# Shaping a minibinder interface on shikimate kinase

The target is shikimate kinase from Cyanophyceae: MSLVTALNGLDLFLVGLMGSGKTTIGKLLAESLGYTYVDTDSLIENVTGRSIPEIFASDGEAGFRQIETQVLEEVASYRRLVVATGGGIVIRPENWSYLQQGLVIWLDVPIPELLRRLEGDQNRPLLQTEAPATTLQALWEQRRDRYAQADLRIAIEASEDPEVTMQRILEVIPSVLKNSADSSPAEIET

The starting design is a 92-residue minibinder: MSEEKLRRLFEERMRFPHNDPEEERRLRREVIEELRELVREYFGGSREEFRRAVEELIEELLEEHKGDLEKRIKLLRQFILMRDFVDRDFDQ

The predicted pose of the binder on its target:
Amino acid sequence: MSLVTALNGLDLFLVGLMGSGKTTIGKLLAESLGYTYVDTDSLIENVTGRSIPEIFASDGEAGFRQIETQVLEEVASYRRLVVATGGGIVIRPENWSYLQQGLVIWLDVPIPELLRRLEGDQNRPLLQTEAPATTLQALWEQRRDRYAQADLRIAIEASEDPEVTMQRILEVIPSVLKNSADSSPAEIET
Amino acid sequence: MSEEKLRRLFEERMRFPHNDPEEERRLRREVIEELRELVREYFGGSREEFRRAVEELIEELLEEHKGDLEKRIKLLRQFILMRDFVDRDFDQ
């Protein structure tokens, strides 16, 4: 049975900190599976007509998180998506009722590697502090137990080629689809 | 005329029930078939012309619903269906 058939249109949700590769890996996964790639932060900006910082300024974090949940709910109702999510998507417990409707993949990149990847990025205010490593570590500690609820944890080695990471993900997906492999192919409607 | 038919399909036919997965699946198949006919008849089967028309319609609908976040979010389902059609179902 091919991986695409075994997935049966199940969405893939990518979670993880900034710099973990959700966009790059997500686009590669979508291309490989014949899925459509979407990014919840981009969808939020499209539907609101405001940037994420503008939403925080006008509505606060609580307002942003409410919009984020509404967008996630709509996205989760669709099939055959690879969804890159914001780094804080895991904070509200309510979001897990939507994330769990797909396969949740945590891209777990060590802090030193995240710092290396983000070092040349002048558009990341959190990394313009005196202690960017301490900032990333605090976010990691705050969120790690939430990310650990993912169906798959992909520990990404330093300097790993994104295509290699994508292939590793495809190779391990069947191990978590064991229960869905009990579904009869003859009962699948197309 | 082609824009008008695409808008009608988007606004009137792509309204899927929330609590009936079987009915949603049936309606989705009907909409996909209507999209194939529309593409064949009005866009000469051109993926690029259809994509451009869809993107223009999406921008129009978002602007028409400026300030109505709930309505704009509900349009995401139609946006995703159209994107999925272009990416996956178009070649048939």

The site is a hydrophobic patch formed by target Leu43, Val47, Ile67, Val71, Val75 and Tyr78, bordered by the charged Glu74 and Arg80. The binder lays its fourth helix across it. All structures here are computed, and every effect on binding is a judgment drawn from a modelled interface, with nothing measured.

Each mutant is built on, and compared with, the working design, meaning the best one so far.

## Helix 4 and the hydrophobic patch

After K74Y+I80W+D84G, predicted binding is sharply reduced. Originally, binder Ile80 nestles among target Val75, Tyr78 and Leu81, binder Asp84 forms a salt bridge with target Arg80, and binder Lys74 only grazes the surface. The mutant cannot be placed reliably. Tryptophan may be too bulky, while glycine removes a charge and tends to loosen helices, but their effects cannot be separated.

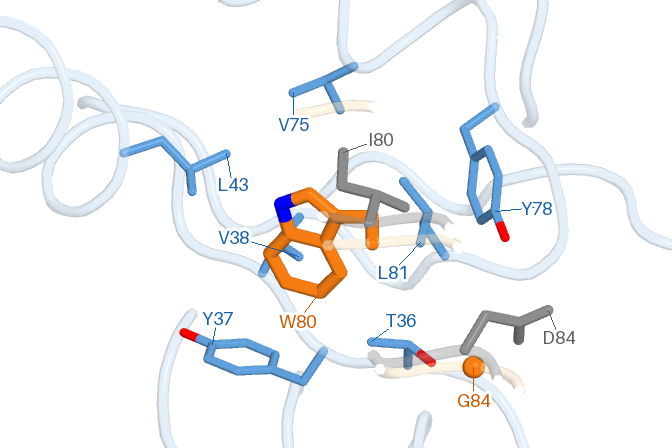
I80W and D84G overlaid on the earlier pose, with old side chains gray, new ones orange and target residues, including Val75, Tyr78 and Leu81, blue. Each close-up shows one of several predicted models, with close polar atoms joined by dashes; the description keeps to bonds found in a majority of the models.

With R47A+L69E+R83A introduced, predicted affinity falls steeply, and no dependable binding mode emerges. In the working design, Leu69 rests against target Val47, Thr48 and Ile67. Putting a carboxylate on this largely nonpolar surface is a plausible cause, since binder Arg47 has no lasting contact and binder Arg83 meets only target Thr36.

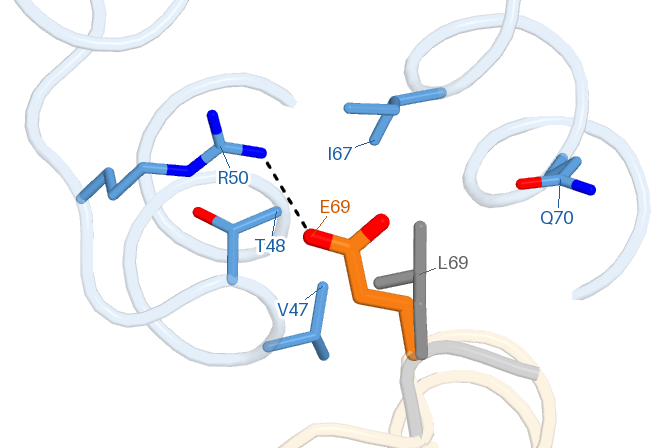
L69E beside target Val47, Thr48, Arg50, Ile67 and Gln70.

Set against the working design, L81F is predicted to bind better. Binder Leu81 has no consistent partner, whereas phenylalanine reaches target Tyr78. The larger aromatic surface probably explains the gain, which comes even though binder Arg77 loses its salt bridge to target Glu74. L81F is carried forward.

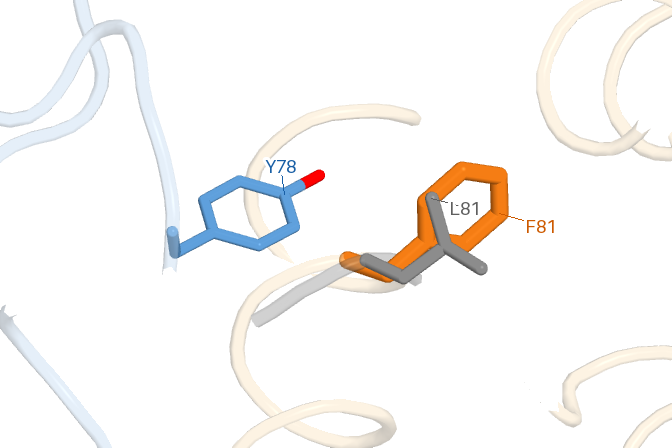
L81F beside target Tyr78.

Mutant L76R+R88V has far lower computed affinity than the working design, and its position on the target is unresolved. Binder Leu76 normally sits mid-patch, among target Leu43, Val47, Val71 and Glu74, where arginine would probably have to bury its charge. Valine also cannot reproduce the side-chain hydrogen bonding of binder Arg88, which reaches the backbone of target Gly34.

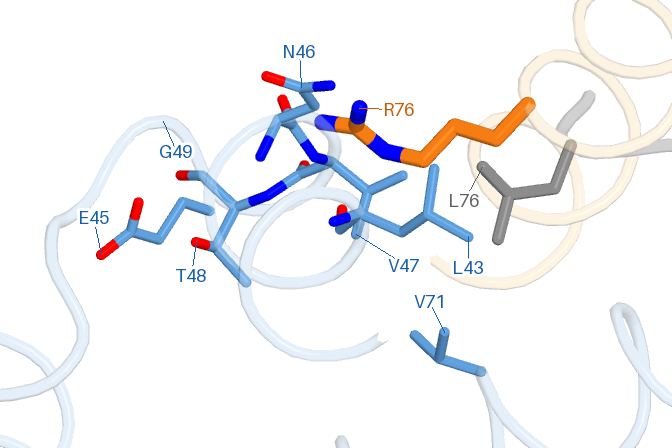
L76R overlaid on the earlier pose, near target Leu43, Val47 and Val71.

Under I73M+F81R+R83I, the interface is expected to become much weaker. The substitutions replace binder Ile73, which fits against target Val47, Gln70 and Val71, remove the ring touching target Tyr78, and alter the neighbor of target Thr36. Disturbed hydrophobic packing is a reasonable guess, though the mutant gives no trustworthy complex to inspect.

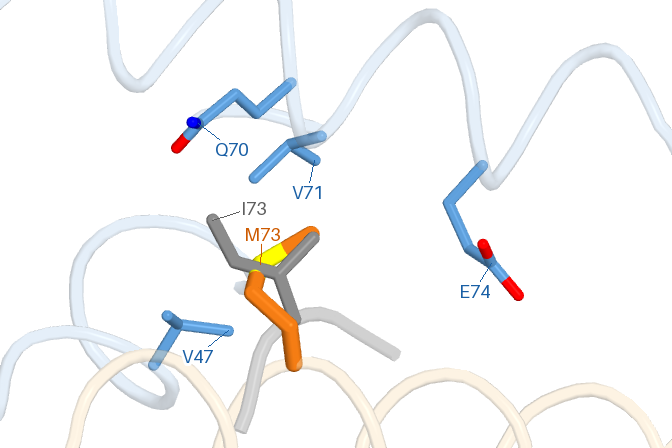
I73M among target Val47, Gln70, Val71 and Glu74.

Modelled binding after I73N+I80Y+D89L is greatly reduced, again without a settled placement. Binder Asp89 only brushes target Arg80, so suspicion falls on the two isoleucines. Asparagine brings a polar amide to the target's valines, and tyrosine may crowd the space that suits binder Ile80.

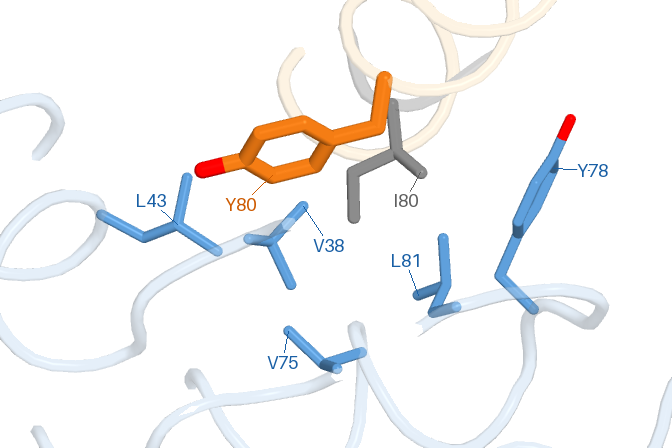
I80Y overlaid on the earlier pose, with target Val38, Leu43, Val75, Tyr78 and Leu81.

## The flanking helices and loops

With E12R introduced in helix 1, predicted affinity holds about steady. Neither side chain engages the target consistently. Binder Arg77 regains its salt bridge with target Glu74, while binder Asp84 and Arg88 lose their respective bonds to target Arg80 and Gly34. These changes may offset one another, and the substitution is not adopted here.

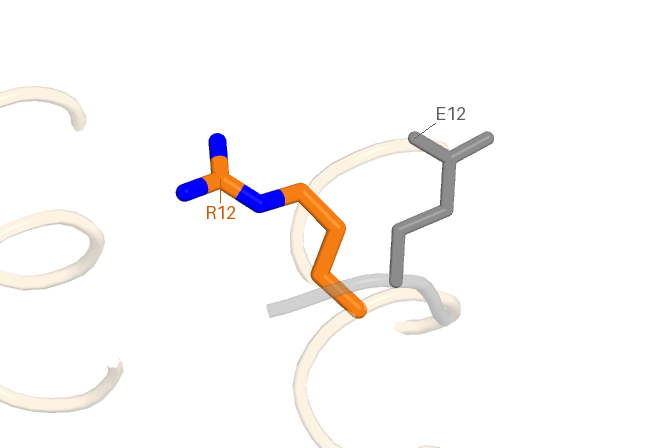
E12R, with no target residue close enough to draw.

Compared with the working design, M14I+D87E is predicted to bind better. Neither loop residue Ile14 nor helix 4 residue Glu87 holds on to the target, so their effect may be indirect. Binder Arg77 pairs with target Glu74 again, binder Ile80 trades target Val75 and Leu81 for Val38, and binder Phe81 leaves target Tyr78. Both substitutions are kept.

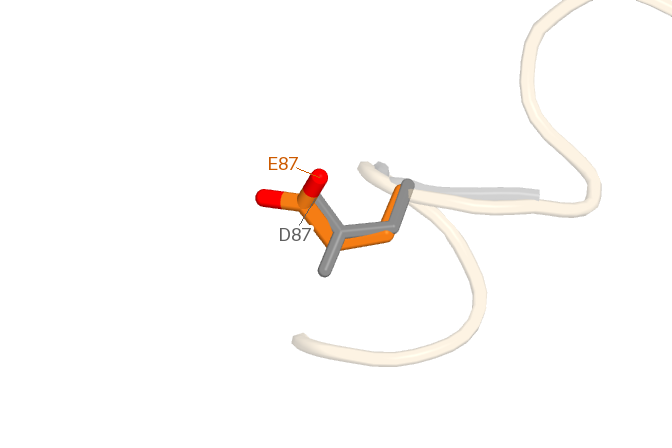
D87E with the old binder overlaid on the new pose and no target residue within drawing range.

Mutant P21Q+E24Q+R77V shows decreased computed affinity. Two salt bridges disappear: binder Glu24 to target Arg80, and binder Arg77 to target Glu74. Binder Val77 still touches target Tyr78 but cannot hydrogen-bond to target Ser77 as arginine does. The binder shifts, with its Gln24 against target Arg79 and its Gln21 at the fringe. The lost polar pairings are a likely cost.

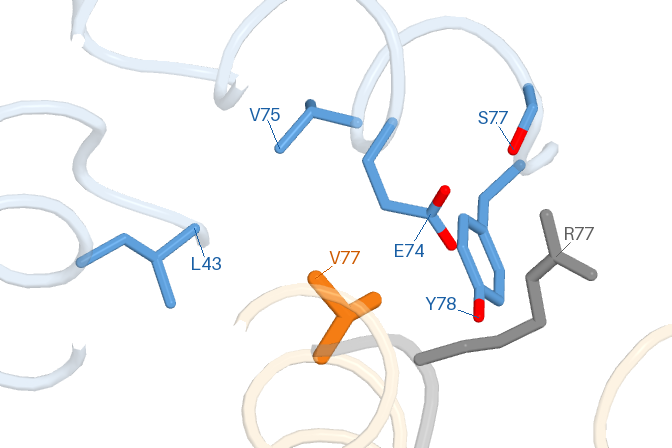
R77V with target Leu43, Glu74, Val75, Ser77 and Tyr78.

Under D20A+E24L, the modelled interface becomes weaker. Binder position 20, in a loop, has no regular contact before or after. In helix 2, Leu24 gives up the salt bridge to target Arg80 and offers nothing in exchange, suggesting that glutamate is useful in this pose.

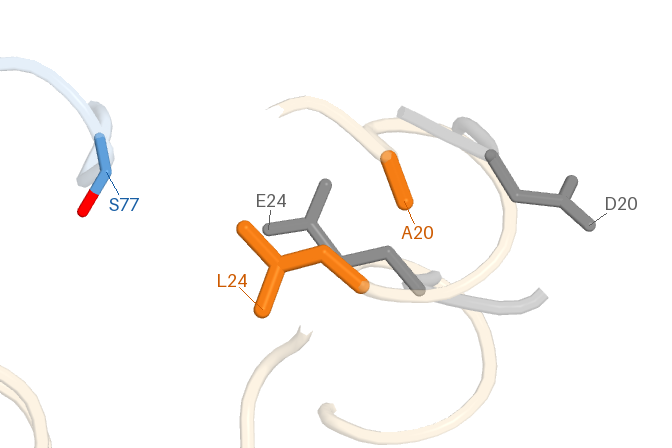
E24L and D20A near target Ser77, with the old binder overlaid on the new pose.

After E30R+L61I, predicted binding improves, and both substitutions join the working design. These positions, in helices 2 and 3, make no sustained target contact. Binder Leu69 picks up target Thr48 and binder Phe81 returns to target Tyr78, while contacts from binder Arg77, Ile80 and Arg88 lapse. This mixed exchange does not clearly explain the gain.

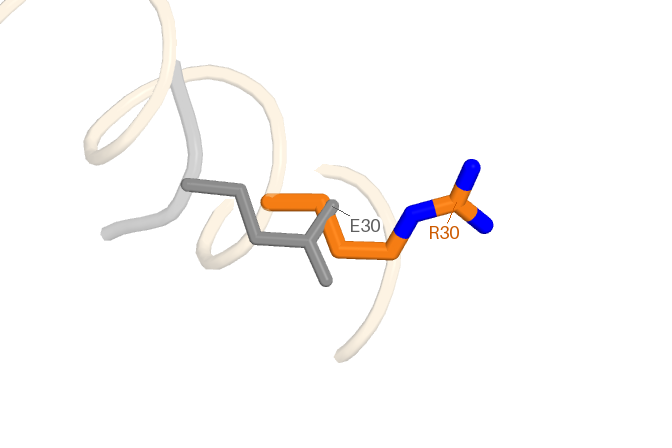
E30R, with no target residue near enough to show.

## Around target Val47

With L62M+R72L+R83M introduced, computed affinity drops sharply. Binder Arg72 hydrogen-bonds to the backbone of target Val47, and leucine keeps the packing but loses that bond. Binder Met83 likewise forfeits a hydrogen bond to target Asn46, although binder Met62 now leans on that residue. Nonpolar contact seems a poor replacement for these directional bonds.

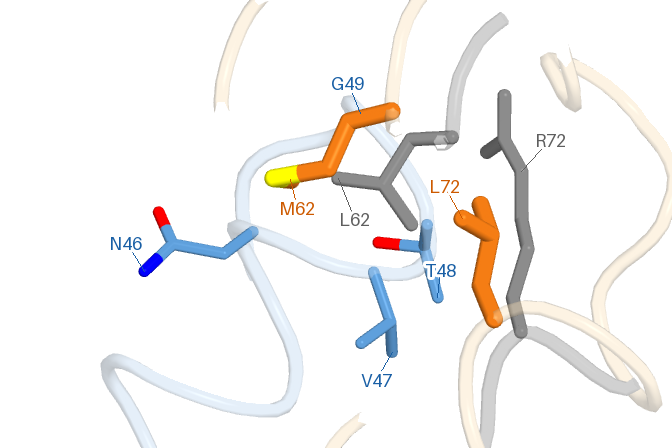
R72L and L62M beside target Asn46, Val47, Thr48 and Gly49.

Judged against the working design, L69P+K74F is predicted to bind far worse and finds no convincing pose. Proline shortens the side chain covering target Val47, Thr48 and Ile67, and may distort helix 4. Phenylalanine removes the salt bridge that binder Lys74 by now makes with target Glu74. Either could be responsible.

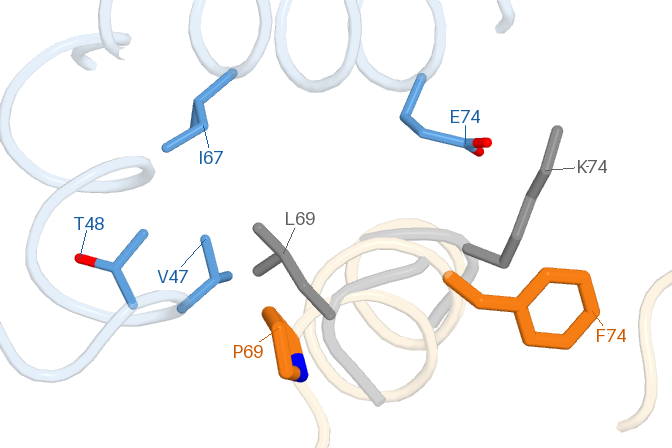
L69P and K74F with target Val47, Thr48, Ile67 and Glu74.

## The edge near target Thr36 and Tyr78

Mutant F43E+Q78L+R83I has increased predicted affinity and becomes the working design. None of the new side chains settles on the target, and several contacts vanish, including the hydrogen bond from binder Arg83 to target Asn46. However, binder Arg13 now lies against target Tyr78 and forms a backbone-to-backbone hydrogen bond with target Arg79. This second foothold may outweigh both the losses and its own closeness to the positive target Arg80.

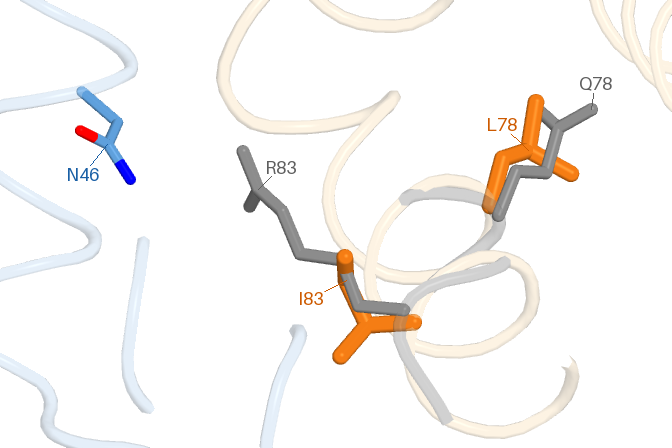
R83I and Q78L with target Asn46.

Under D84V, the interface is predicted to become much weaker. Binder Asp84 hydrogen-bonds to target Thr36 and Tyr78, whereas valine merely touches the threonine. New contacts from binder Arg88 to target Tyr35 and Thr36 do not compensate. This single substitution isolates position 84 and suggests that the two target hydroxyls need a polar partner.

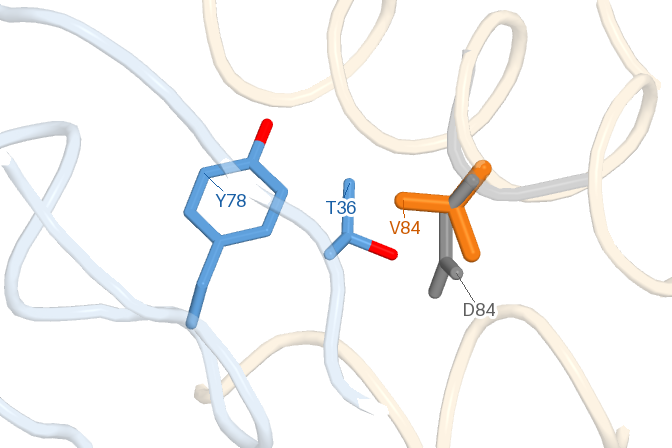
D84V beside target Thr36 and Tyr78.

After E12R+D20L+F90Y, modelled binding improves, and all three are retained. Binder position 12 only skims target Arg79 before and after, and loop positions 20 and 90 stay unengaged. Binder Arg77 gains a hydrogen bond to target Ser77, but binder Ile80 loses some packing and binder Glu24 approaches the like-charged target Glu74. The contacts leave the gain unexplained, and E12R alone was neutral in an earlier design.

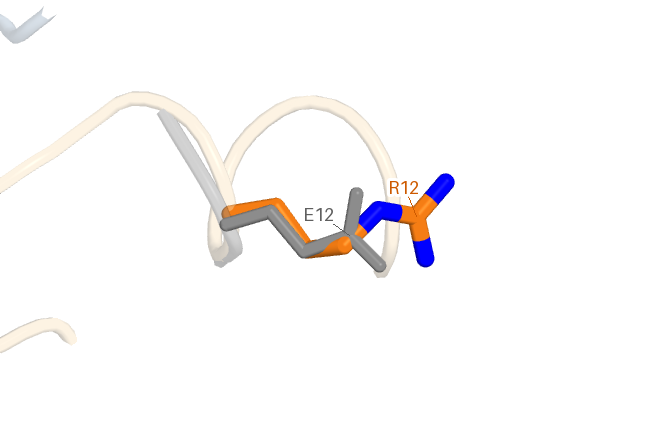
E12R, with no target residue in drawing range.

## The whole interface

The best design combines L81F+M14I+D87E+E30R+L61I+F43E+Q78L+R83I+E12R+D20L+F90Y and is predicted to bind far better than the start.

Its sequence is: MSEEKLRRLFERRIRFPHNLPEEERRLRRRVIEELRELVREYEGGSREEFRRAVEELIEEILEEHKGDLEKRIKLLRLFIFMIDFVERDYDQ

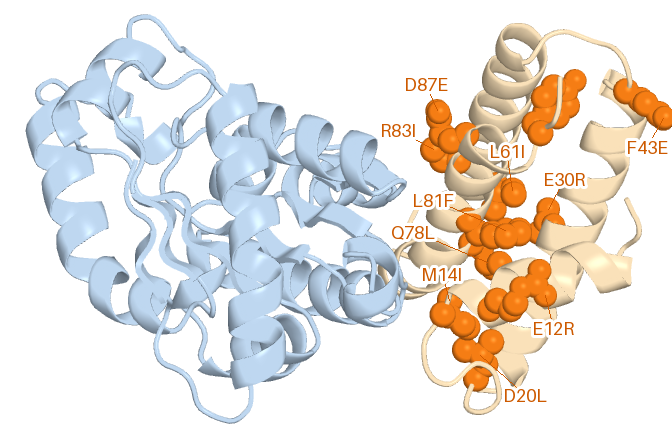
The final complex, with the target pale blue, the binder pale orange and side chains that differ from the start as orange spheres.

## What this target wants from a binder

The predictions favor an aliphatic stripe of binder Leu69, Ile73, Leu76 and Ile80 across the hydrophobic patch, extended by an aromatic Phe81 against target Tyr78. Every mutant that alters those four aliphatic residues fares far worse, though always alongside other substitutions. Charges, polar groups, bulky rings and proline are best avoided there.

Around the stripe, the models favor hydrogen-bonding side chains. The clearest case is binder Asp84, facing target Thr36 and Tyr78. Combined substitutions also argue against nonpolar replacements for binder Arg72, which bonds to the backbone of target Val47, and binder Arg77, which meets target Glu74 and Ser77. The salt bridge to target Glu74 comes and goes among improved designs, and binder position 83 can do without arginine.

Finally, the best models add binder residues 13 to 15 along target Ser77, Tyr78 and Arg79, partly through backbone hydrogen bonds. Most retained substitutions make no direct contact, so the predictions favor preserving the central stripe and its polar anchors while varying the scaffold around them.